Biochemist: The site on bacterial holo-[acyl-carrier-protein] synthase mixes aromatic rings with charged side chains and loop backbone. How does a nanobody cover the greasy parts without stranding polar groups away from water?

The target sequence is: MILGLGIDLCDVRRMRRQLDNDPDGFAGAVFKPAEIAYCNSKHRPAEHFAARFAAKEAVVKALSAAGGEGSFWQDIEIIRTADGQPRVELGGRLRELADGLGAAGIHLSITHTDDMAAAVAVVEGAVEGPT

The starting nanobody is: QVQLQESGGGLVQAGGSLRLSCAASGTLASIKNVGWYRQAPGKQREWVAGIDSGGYTNYADFVKGRFTISRDNAKNTVFLQMNSLKPEDTAVYYCNRIGPPWDDEDAPWGKGTQVTVSS

Predicted complex (target, then binder):
Amino acid sequence: MILGLGIDLCDVRRMRRQLDNDPDGFAGAVFKPAEIAYCNSKHRPAEHFAARFAAKEAVVKALSAAGGEGSFWQDIEIIRTADGQPRVELGGRLRELADGLGAAGIHLSITHTDDMAAAVAVVEGAVEGPT
Amino acid sequence: QVQLQESGGGLVQAGGSLRLSCAASGTLASIKNVGWYRQAPGKQREWVAGIDSGGYTNYADFVKGRFTISRDNAKNTVFLQMNSLKPEDTAVYYCNRIGPPWDDEDAPWGKGTQVTVSS
Repeated sequence: MILGLGIDLCDVRRMRRQLDNDPDGFAGAVFKPAEIAYCNSKHRPAEHFAARFAAKEAVVKALSAAGGEGSFWQDIEIIRTADGQPRVELGGRLRELADGLGAAGIHLSITHTDDMAAAVAVVEGAVEGPT
Repeated sequence: QVQLQESGGGLVQAGGSLRLSCAASGTLASIKNVGWYRQAPGKQREWVAGIDSGGYTNYADFVKGRFTISRDNAKNTVFLQMNSLKPEDTAVYYCNRIGPPWDDEDAPWGKGTQVTVSS
């Protein structure tokens, strides 16, 4: 059963400008250290930062649609499996929120061009979700 | 556009405490995420702590356990309680929204509030 769906777009040029202007402040507020290290290892870091930001926003929107409220981007970590697929790791109170909503999984799809990143998130629940 | 203004800084001895205030010119509740940042001389501005509209908090590793961010929407104010201060905490402290630059991302930084921790 789908509990919530979220989509987000992130402009790569705006992300690059933000990272150039405030590299430790903005990135530290939004991304986990492992995410920062991963994105900075890439040929064009801003594309990967934008993709992760869009993913975090899509997850927030999907959880909000499932009845959640409040979220913090650092509690949403985008990690890669060994085969390169993106996966969502929730931490802090956001993990507790998702569990309370009956989330059995959060599915994520990410794509980007040179100029735009997009992500879709789906919160999936079991048949007997909490009420 | 809601503006945020810092206050409460000062000179304090190591081990001491200070409480910083971040006053909103409009409705604070309309700002989803608010952060405290700091900039020491010769260094880049760095994120210190954040709080969302629901009251969830997060902290940079270097201040974990010593600082507490809080939010009072009725007073349109975000606070940073700083305990066990160290000389390394000497910096100008700023508050601002934590958000993507493409909405109201060009919101200017305030003048900040100076915190000086003497040994």

Structural biologist: Every structure and binding effect here is computed, not measured. Numbering is sequential along each chain, without an antibody scheme. Swaps are always in the binder, and each candidate is compared with the baseline, the best design so far.

Biochemist: What happens with Tyr56Asp/Ile98Leu, in CDR2 and CDR3?

Structural biologist: The predicted effect is strongly negative. In the baseline, Tyr56 rests against target Gly70 and Arg93, and Ile98 against target Phe72 and Trp73. The candidate has no reliable placement. Losing the ring or changing the branching may spoil the fit, but I cannot separate the two.

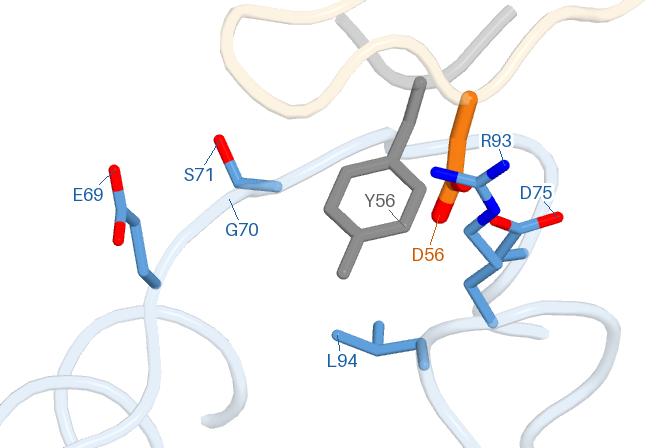
Tyr56Asp near target Gly70, Asp75 and Arg93, with the old side chain gray, the new one orange and target residues blue. Dashes in these pictures mark polar contacts in a single prediction; the discussion ignores those that don't recur across predictions.

Biochemist: And Asp52Tyr/Tyr56Arg, both in CDR2?

Structural biologist: It scores far below the baseline. Asp52 originally hydrogen-bonds to the backbone of target Ser71. The new contacts are uncertain, but tyrosine might crowd that loop, and arginine might repel target Arg93.

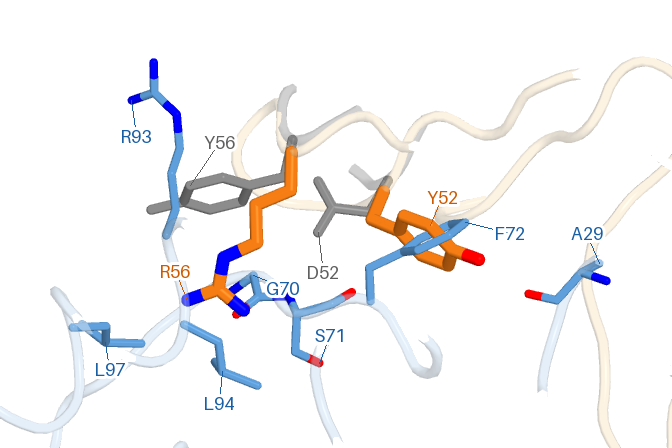
Asp52Tyr/Tyr56Arg laid onto the baseline pose, with target Ser71, Phe72 and Arg93.

Biochemist: What about Ile51Tyr/Pro101Thr, in CDR2 and CDR3?

Structural biologist: The modelled interface deteriorates sharply. Ile51 only grazes target Phe72, while Pro101 lies against target Gln18. Removing proline could loosen CDR3, though without a dependable pose that is conjecture.

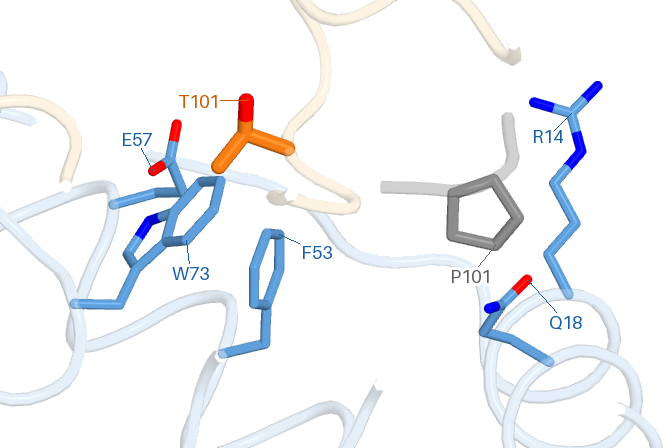
Pro101Thr laid onto the baseline pose, with target Arg14, Gln18 and Phe53.

Biochemist: How does Asn58Lys/Pro100Phe fare, in the same loops?

Structural biologist: It scores about level, so the baseline stays. Lys58 keeps asparagine's contact with target Phe72 and trades Gln74 for a salt bridge to Asp75. Pro100 touches target Phe53 and Trp73; phenylalanine leaves Trp73 but adds Arg14, Met15, Gln18 and Phe26. Extra contacts evidently need not bring a net gain.

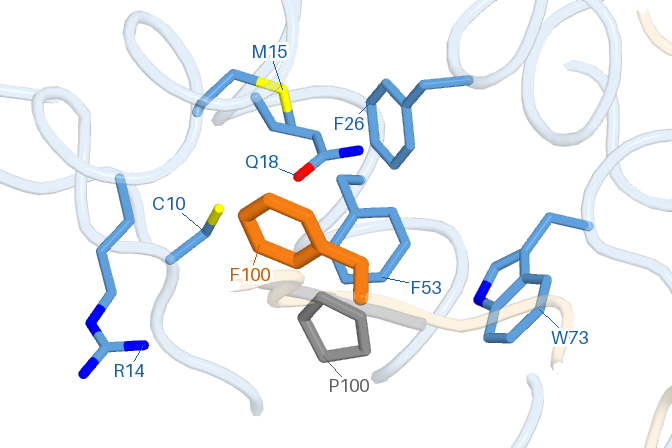
Pro100Phe among target Met15, Gln18, Phe26 and Phe53.

Biochemist: What does Ile98Gly/Gly99Ser do within CDR3?

Structural biologist: It is predicted to diminish binding. Glycine removes the hydrocarbon that covers target Phe72 and Trp73, while serine replaces a residue that merely brushes target Phe26 and Trp73. Lost hydrophobic packing is a plausible cause, but the candidate's orientation is unresolved.

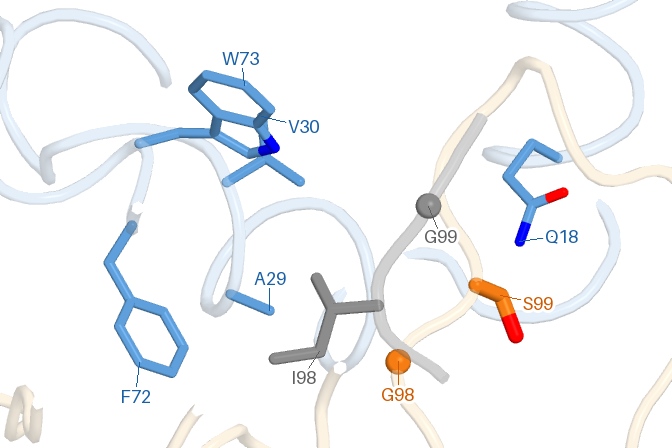
Ile98Gly/Gly99Ser beside target Gln18, Phe72 and Trp73.

Biochemist: And two positive charges, Asp52Lys/Pro100Arg?

Structural biologist: That is computed to be highly unfavorable. No trustworthy pose emerges. Lysine cannot accept a hydrogen bond from target Ser71 as aspartate can, and arginine may be costly to bury where proline meets target Phe53 and Trp73.

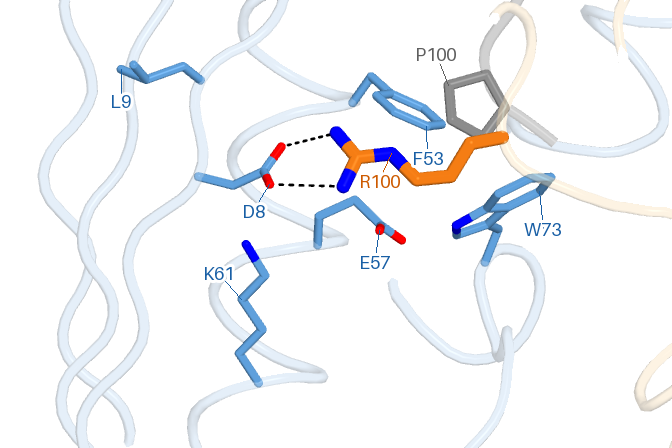
Pro100Arg with target Phe53, Glu57, Lys61 and Trp73.

Biochemist: What comes of Pro100Leu/Trp102Tyr, in CDR3?

Structural biologist: The modelled interface improves greatly, and this becomes the baseline. Trp102 originally covers target Cys10, Arg14, Met15 and Phe53. Now Leu100 gives up proline's contact with target Trp73 and sits among Arg14, Met15, Gln18, Phe26 and Phe53, while Tyr102 touches target Arg14 and makes a backbone hydrogen bond to Arg17. Binder Tyr56 also gains a hydrogen bond to target Asp75. Leucine seems to take over much of the greasy patch, though the credit belongs to the pair.

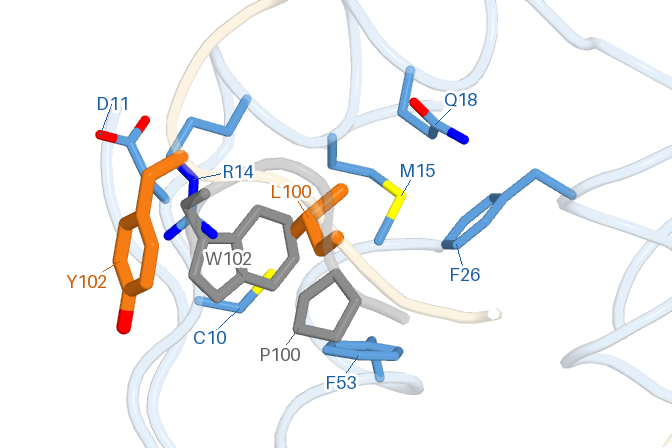
Pro100Leu/Trp102Tyr with target Arg14, Met15, Phe26 and Phe53.

Biochemist: From there, what about the neighboring swaps Gly99Tyr/Pro101Leu?

Structural biologist: The predicted effect is negative. Tyr99 leans on target Gln18, which glycine only skims. Leu101 keeps target Gln18 and adds Arg14, Met15 and Phe53. However, the pose shifts, and binder Leu100 loses target Met15, Gln18 and Phe53 while gaining Trp73. The leucines may compete for one surface.

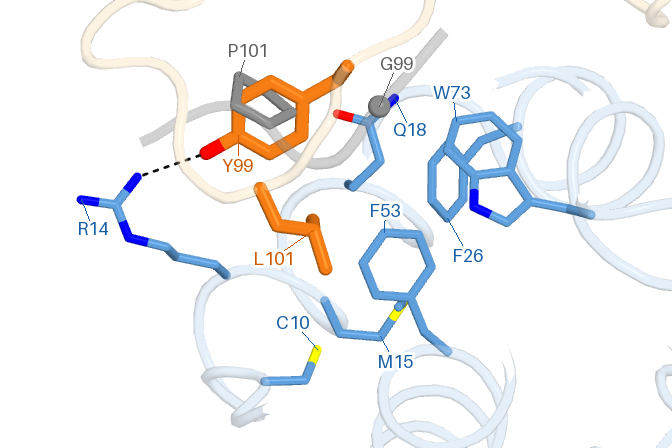
Gly99Tyr/Pro101Leu among target Arg14, Met15, Gln18 and Phe53.

Biochemist: Back in CDR2, how does Tyr56Met/Asn58Glu compare?

Structural biologist: It scores far below the baseline. Both original residues touch target Phe72, and Tyr56 also contacts target Arg93 and hydrogen-bonds to Asp75. The candidate cannot be placed with confidence, but methionine lacks the hydroxyl, and glutamate could repel Asp75.

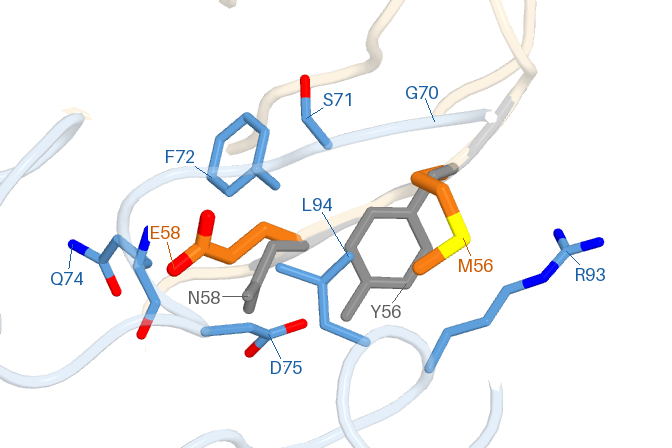
Tyr56Met/Asn58Glu laid onto the baseline pose, with target Phe72, Asp75 and Arg93.

Biochemist: And Asn58Gln/Gly99Gln?

Structural biologist: This is predicted to boost binding, and both swaps carry forward. Where Asn58 touches target Phe72, Gln58 hydrogen-bonds to target Asp75 and the Gln74 backbone, perhaps thanks to its extra methylene. Gln99 makes fuller contact with target Gln18 than glycine does. CDR3 also resettles: Leu100 exchanges target Met15 and Gln18 for Trp73, Pro101 gains target Cys10 and Arg14, and Tyr102 leaves that arginine.

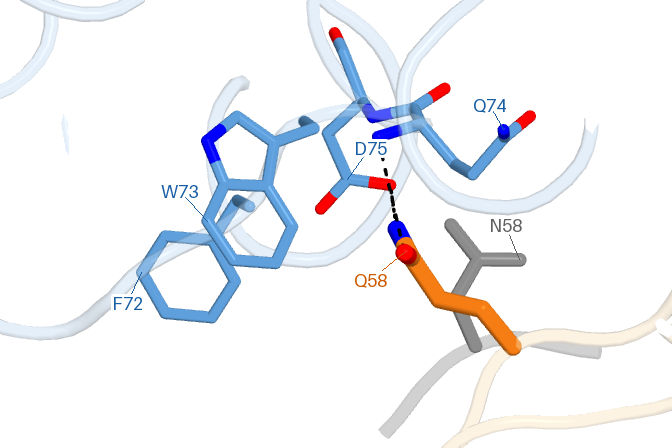
Asn58Gln beside target Phe72, Gln74 and Asp75.

Biochemist: What if Gln58Asn/Tyr102Trp restores two starting residues?

Structural biologist: That is computed to be unfavorable. Asn58 still touches target Gln74 but loses the hydrogen bonds. Either ring at binder position 102 meets target Phe53, yet Leu100 loses that contact and Pro101 loses target Cys10. Shorter reach, a bulkier ring or both could be responsible.

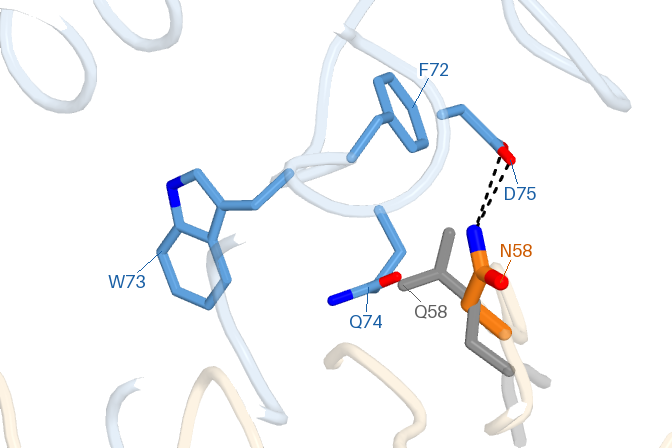
Gln58Asn with target Phe72, Gln74 and Asp75.

Biochemist: How about Leu100His/Tyr102Arg?

Structural biologist: The predicted effect is roughly neutral, leaving the baseline unchanged. His100 retains leucine's contacts with target Phe53 and Trp73. Arg102 leaves target Phe53 for a salt bridge with Asp8 and a hydrogen bond to the Leu9 backbone. Binder Asp103 and Asp106 gain hydrogen bonds, while Pro101 loses its hold on target Arg14, so gains and losses may cancel.

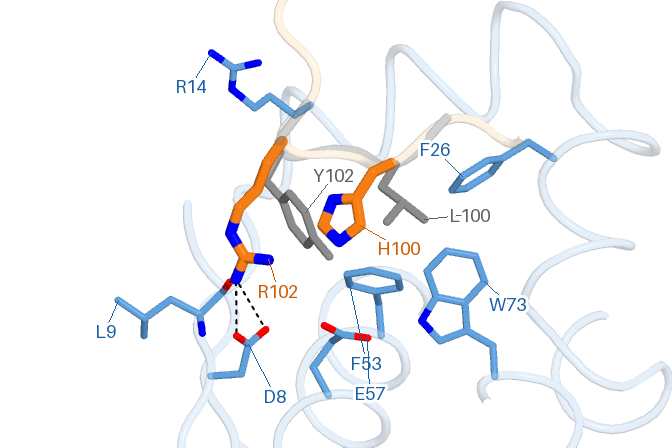
Leu100His/Tyr102Arg with target Asp8, Leu9, Phe53 and Trp73.

Biochemist: What is the result of Asp52Phe/Ile98Met?

Structural biologist: The modelled interface deteriorates severely. In this baseline, Asp52 just brushes target Ser71, and Ile98 sits against target Ala29 and Trp73. With no credible new pose, I can only suggest that the ring is too bulky or that flexible methionine fits less snugly.

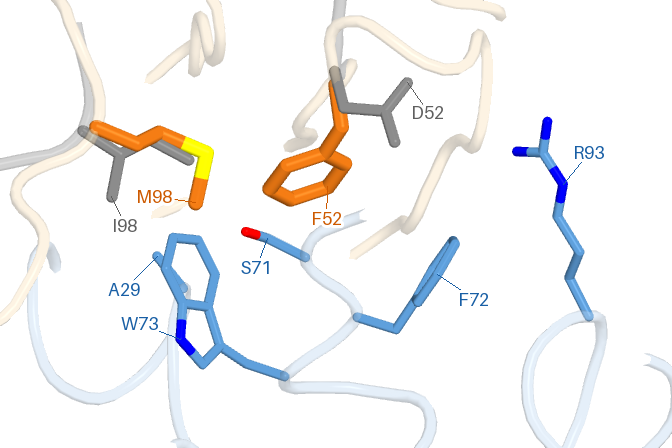
Asp52Phe/Ile98Met laid onto the baseline pose, with target Ala29, Ser71 and Trp73.

Biochemist: And Gln99Asn/Leu100Pro?

Structural biologist: It is predicted to diminish binding greatly. Asn99 hardly reaches target Gln18, and Pro100 only grazes target Gln18 and Phe53, whereas leucine lies against Phe53 and Trp73. Binder Pro101 also loses its backbone hydrogen bond to target Arg14. The shorter side chains appear to leave the loop poorly seated.

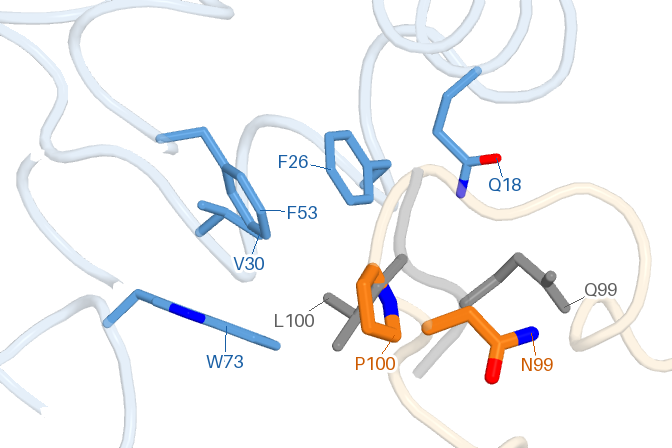
Gln99Asn/Leu100Pro near target Gln18, Phe26, Phe53 and Trp73.

Biochemist: What about Asn33Glu/Leu100Gln, in CDR1 and CDR3?

Structural biologist: Its predicted effect is strongly negative. Asn33 rests on target Trp73, but glutamate makes only glancing contact, as does Gln100 with the target's aromatic rings. Binder Ile98 loses Trp73 too, and the bond from Pro101 to target Arg14 disappears. A carboxylate and a flexible amide may be poor partners for this surface.

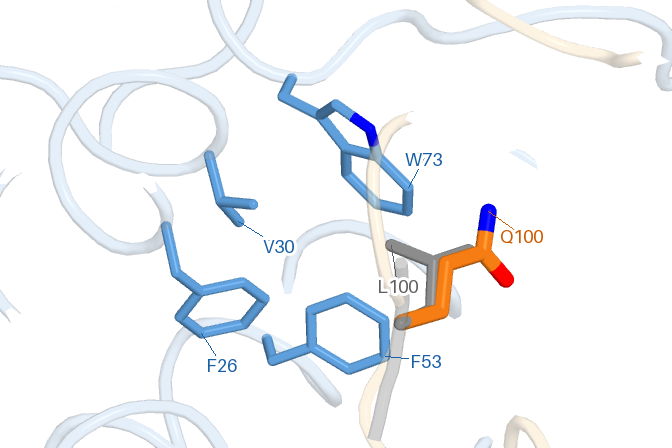
Leu100Gln with target Phe26, Val30, Phe53 and Trp73.

Biochemist: How does Gly54Asn/Thr57Ala fare, in CDR2?

Structural biologist: It scores above the baseline and replaces it. Neither position touches the target consistently, before or after, so the contacts do not explain the gain.

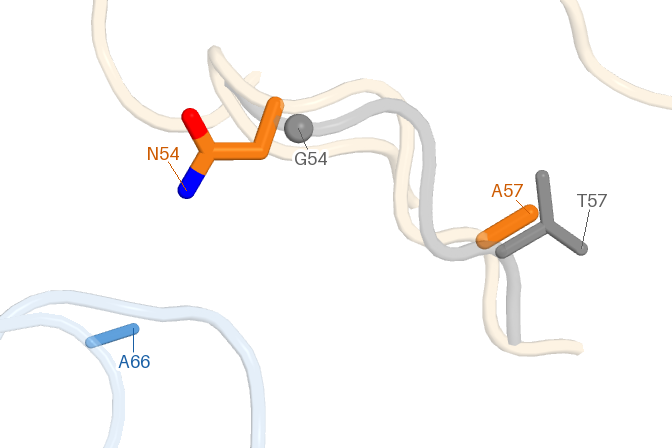
Gly54Asn/Thr57Ala with target Ala66.

Biochemist: Which design comes out best overall?

Structural biologist: The one carrying Gly54Asn/Thr57Ala/Asn58Gln/Gly99Gln/Pro100Leu/Trp102Tyr. It scores far above the start, and its interface is confidently predicted.

Its sequence is: QVQLQESGGGLVQAGGSLRLSCAASGTLASIKNVGWYRQAPGKQREWVAGIDSNGYAQYADFVKGRFTISRDNAKNTVFLQMNSLKPEDTAVYYCNRIQLPYDDEDAPWGKGTQVTVSS

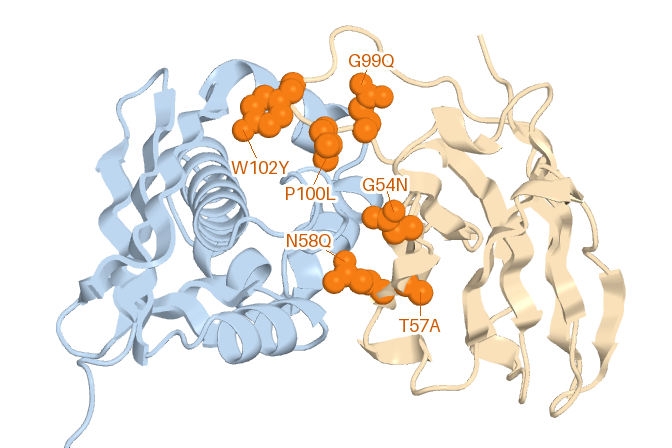
The whole final complex, with the target pale blue, the binder pale orange and side chains that differ from the start as orange spheres.

Biochemist: So what does this target want from a binder?

Structural biologist: The predictions favor a CDR3 that covers the hydrophobic patch: Ile98 on target Trp73, Leu100 on target Phe53 and Trp73, and Pro101 on target Cys10, Met15, Phe26 and Phe53. Binder Tyr102 adds to that cover, although histidine at 100 with arginine at 102 does about as well. Nearby, Gln99 meets target Gln18, and binder Asp104 forms a salt bridge with target Arg14.

Around the patch, they favor matched polar groups: Asn33 and Asp52 bonding to target Ser71, and Tyr56 and the long amide of Gln58 bonding to target Asp75. The framework contributes too, with Tyr37, Arg45 and Trp47 around target Gly25.

They disfavor bulky or positive replacements for binder Asp52, loss of Tyr56 or Ile98, acidic residues at 33 or 58, and proline, glutamine or arginine at 100. Because the swaps come in pairs, each of these single-position preferences remains an inference.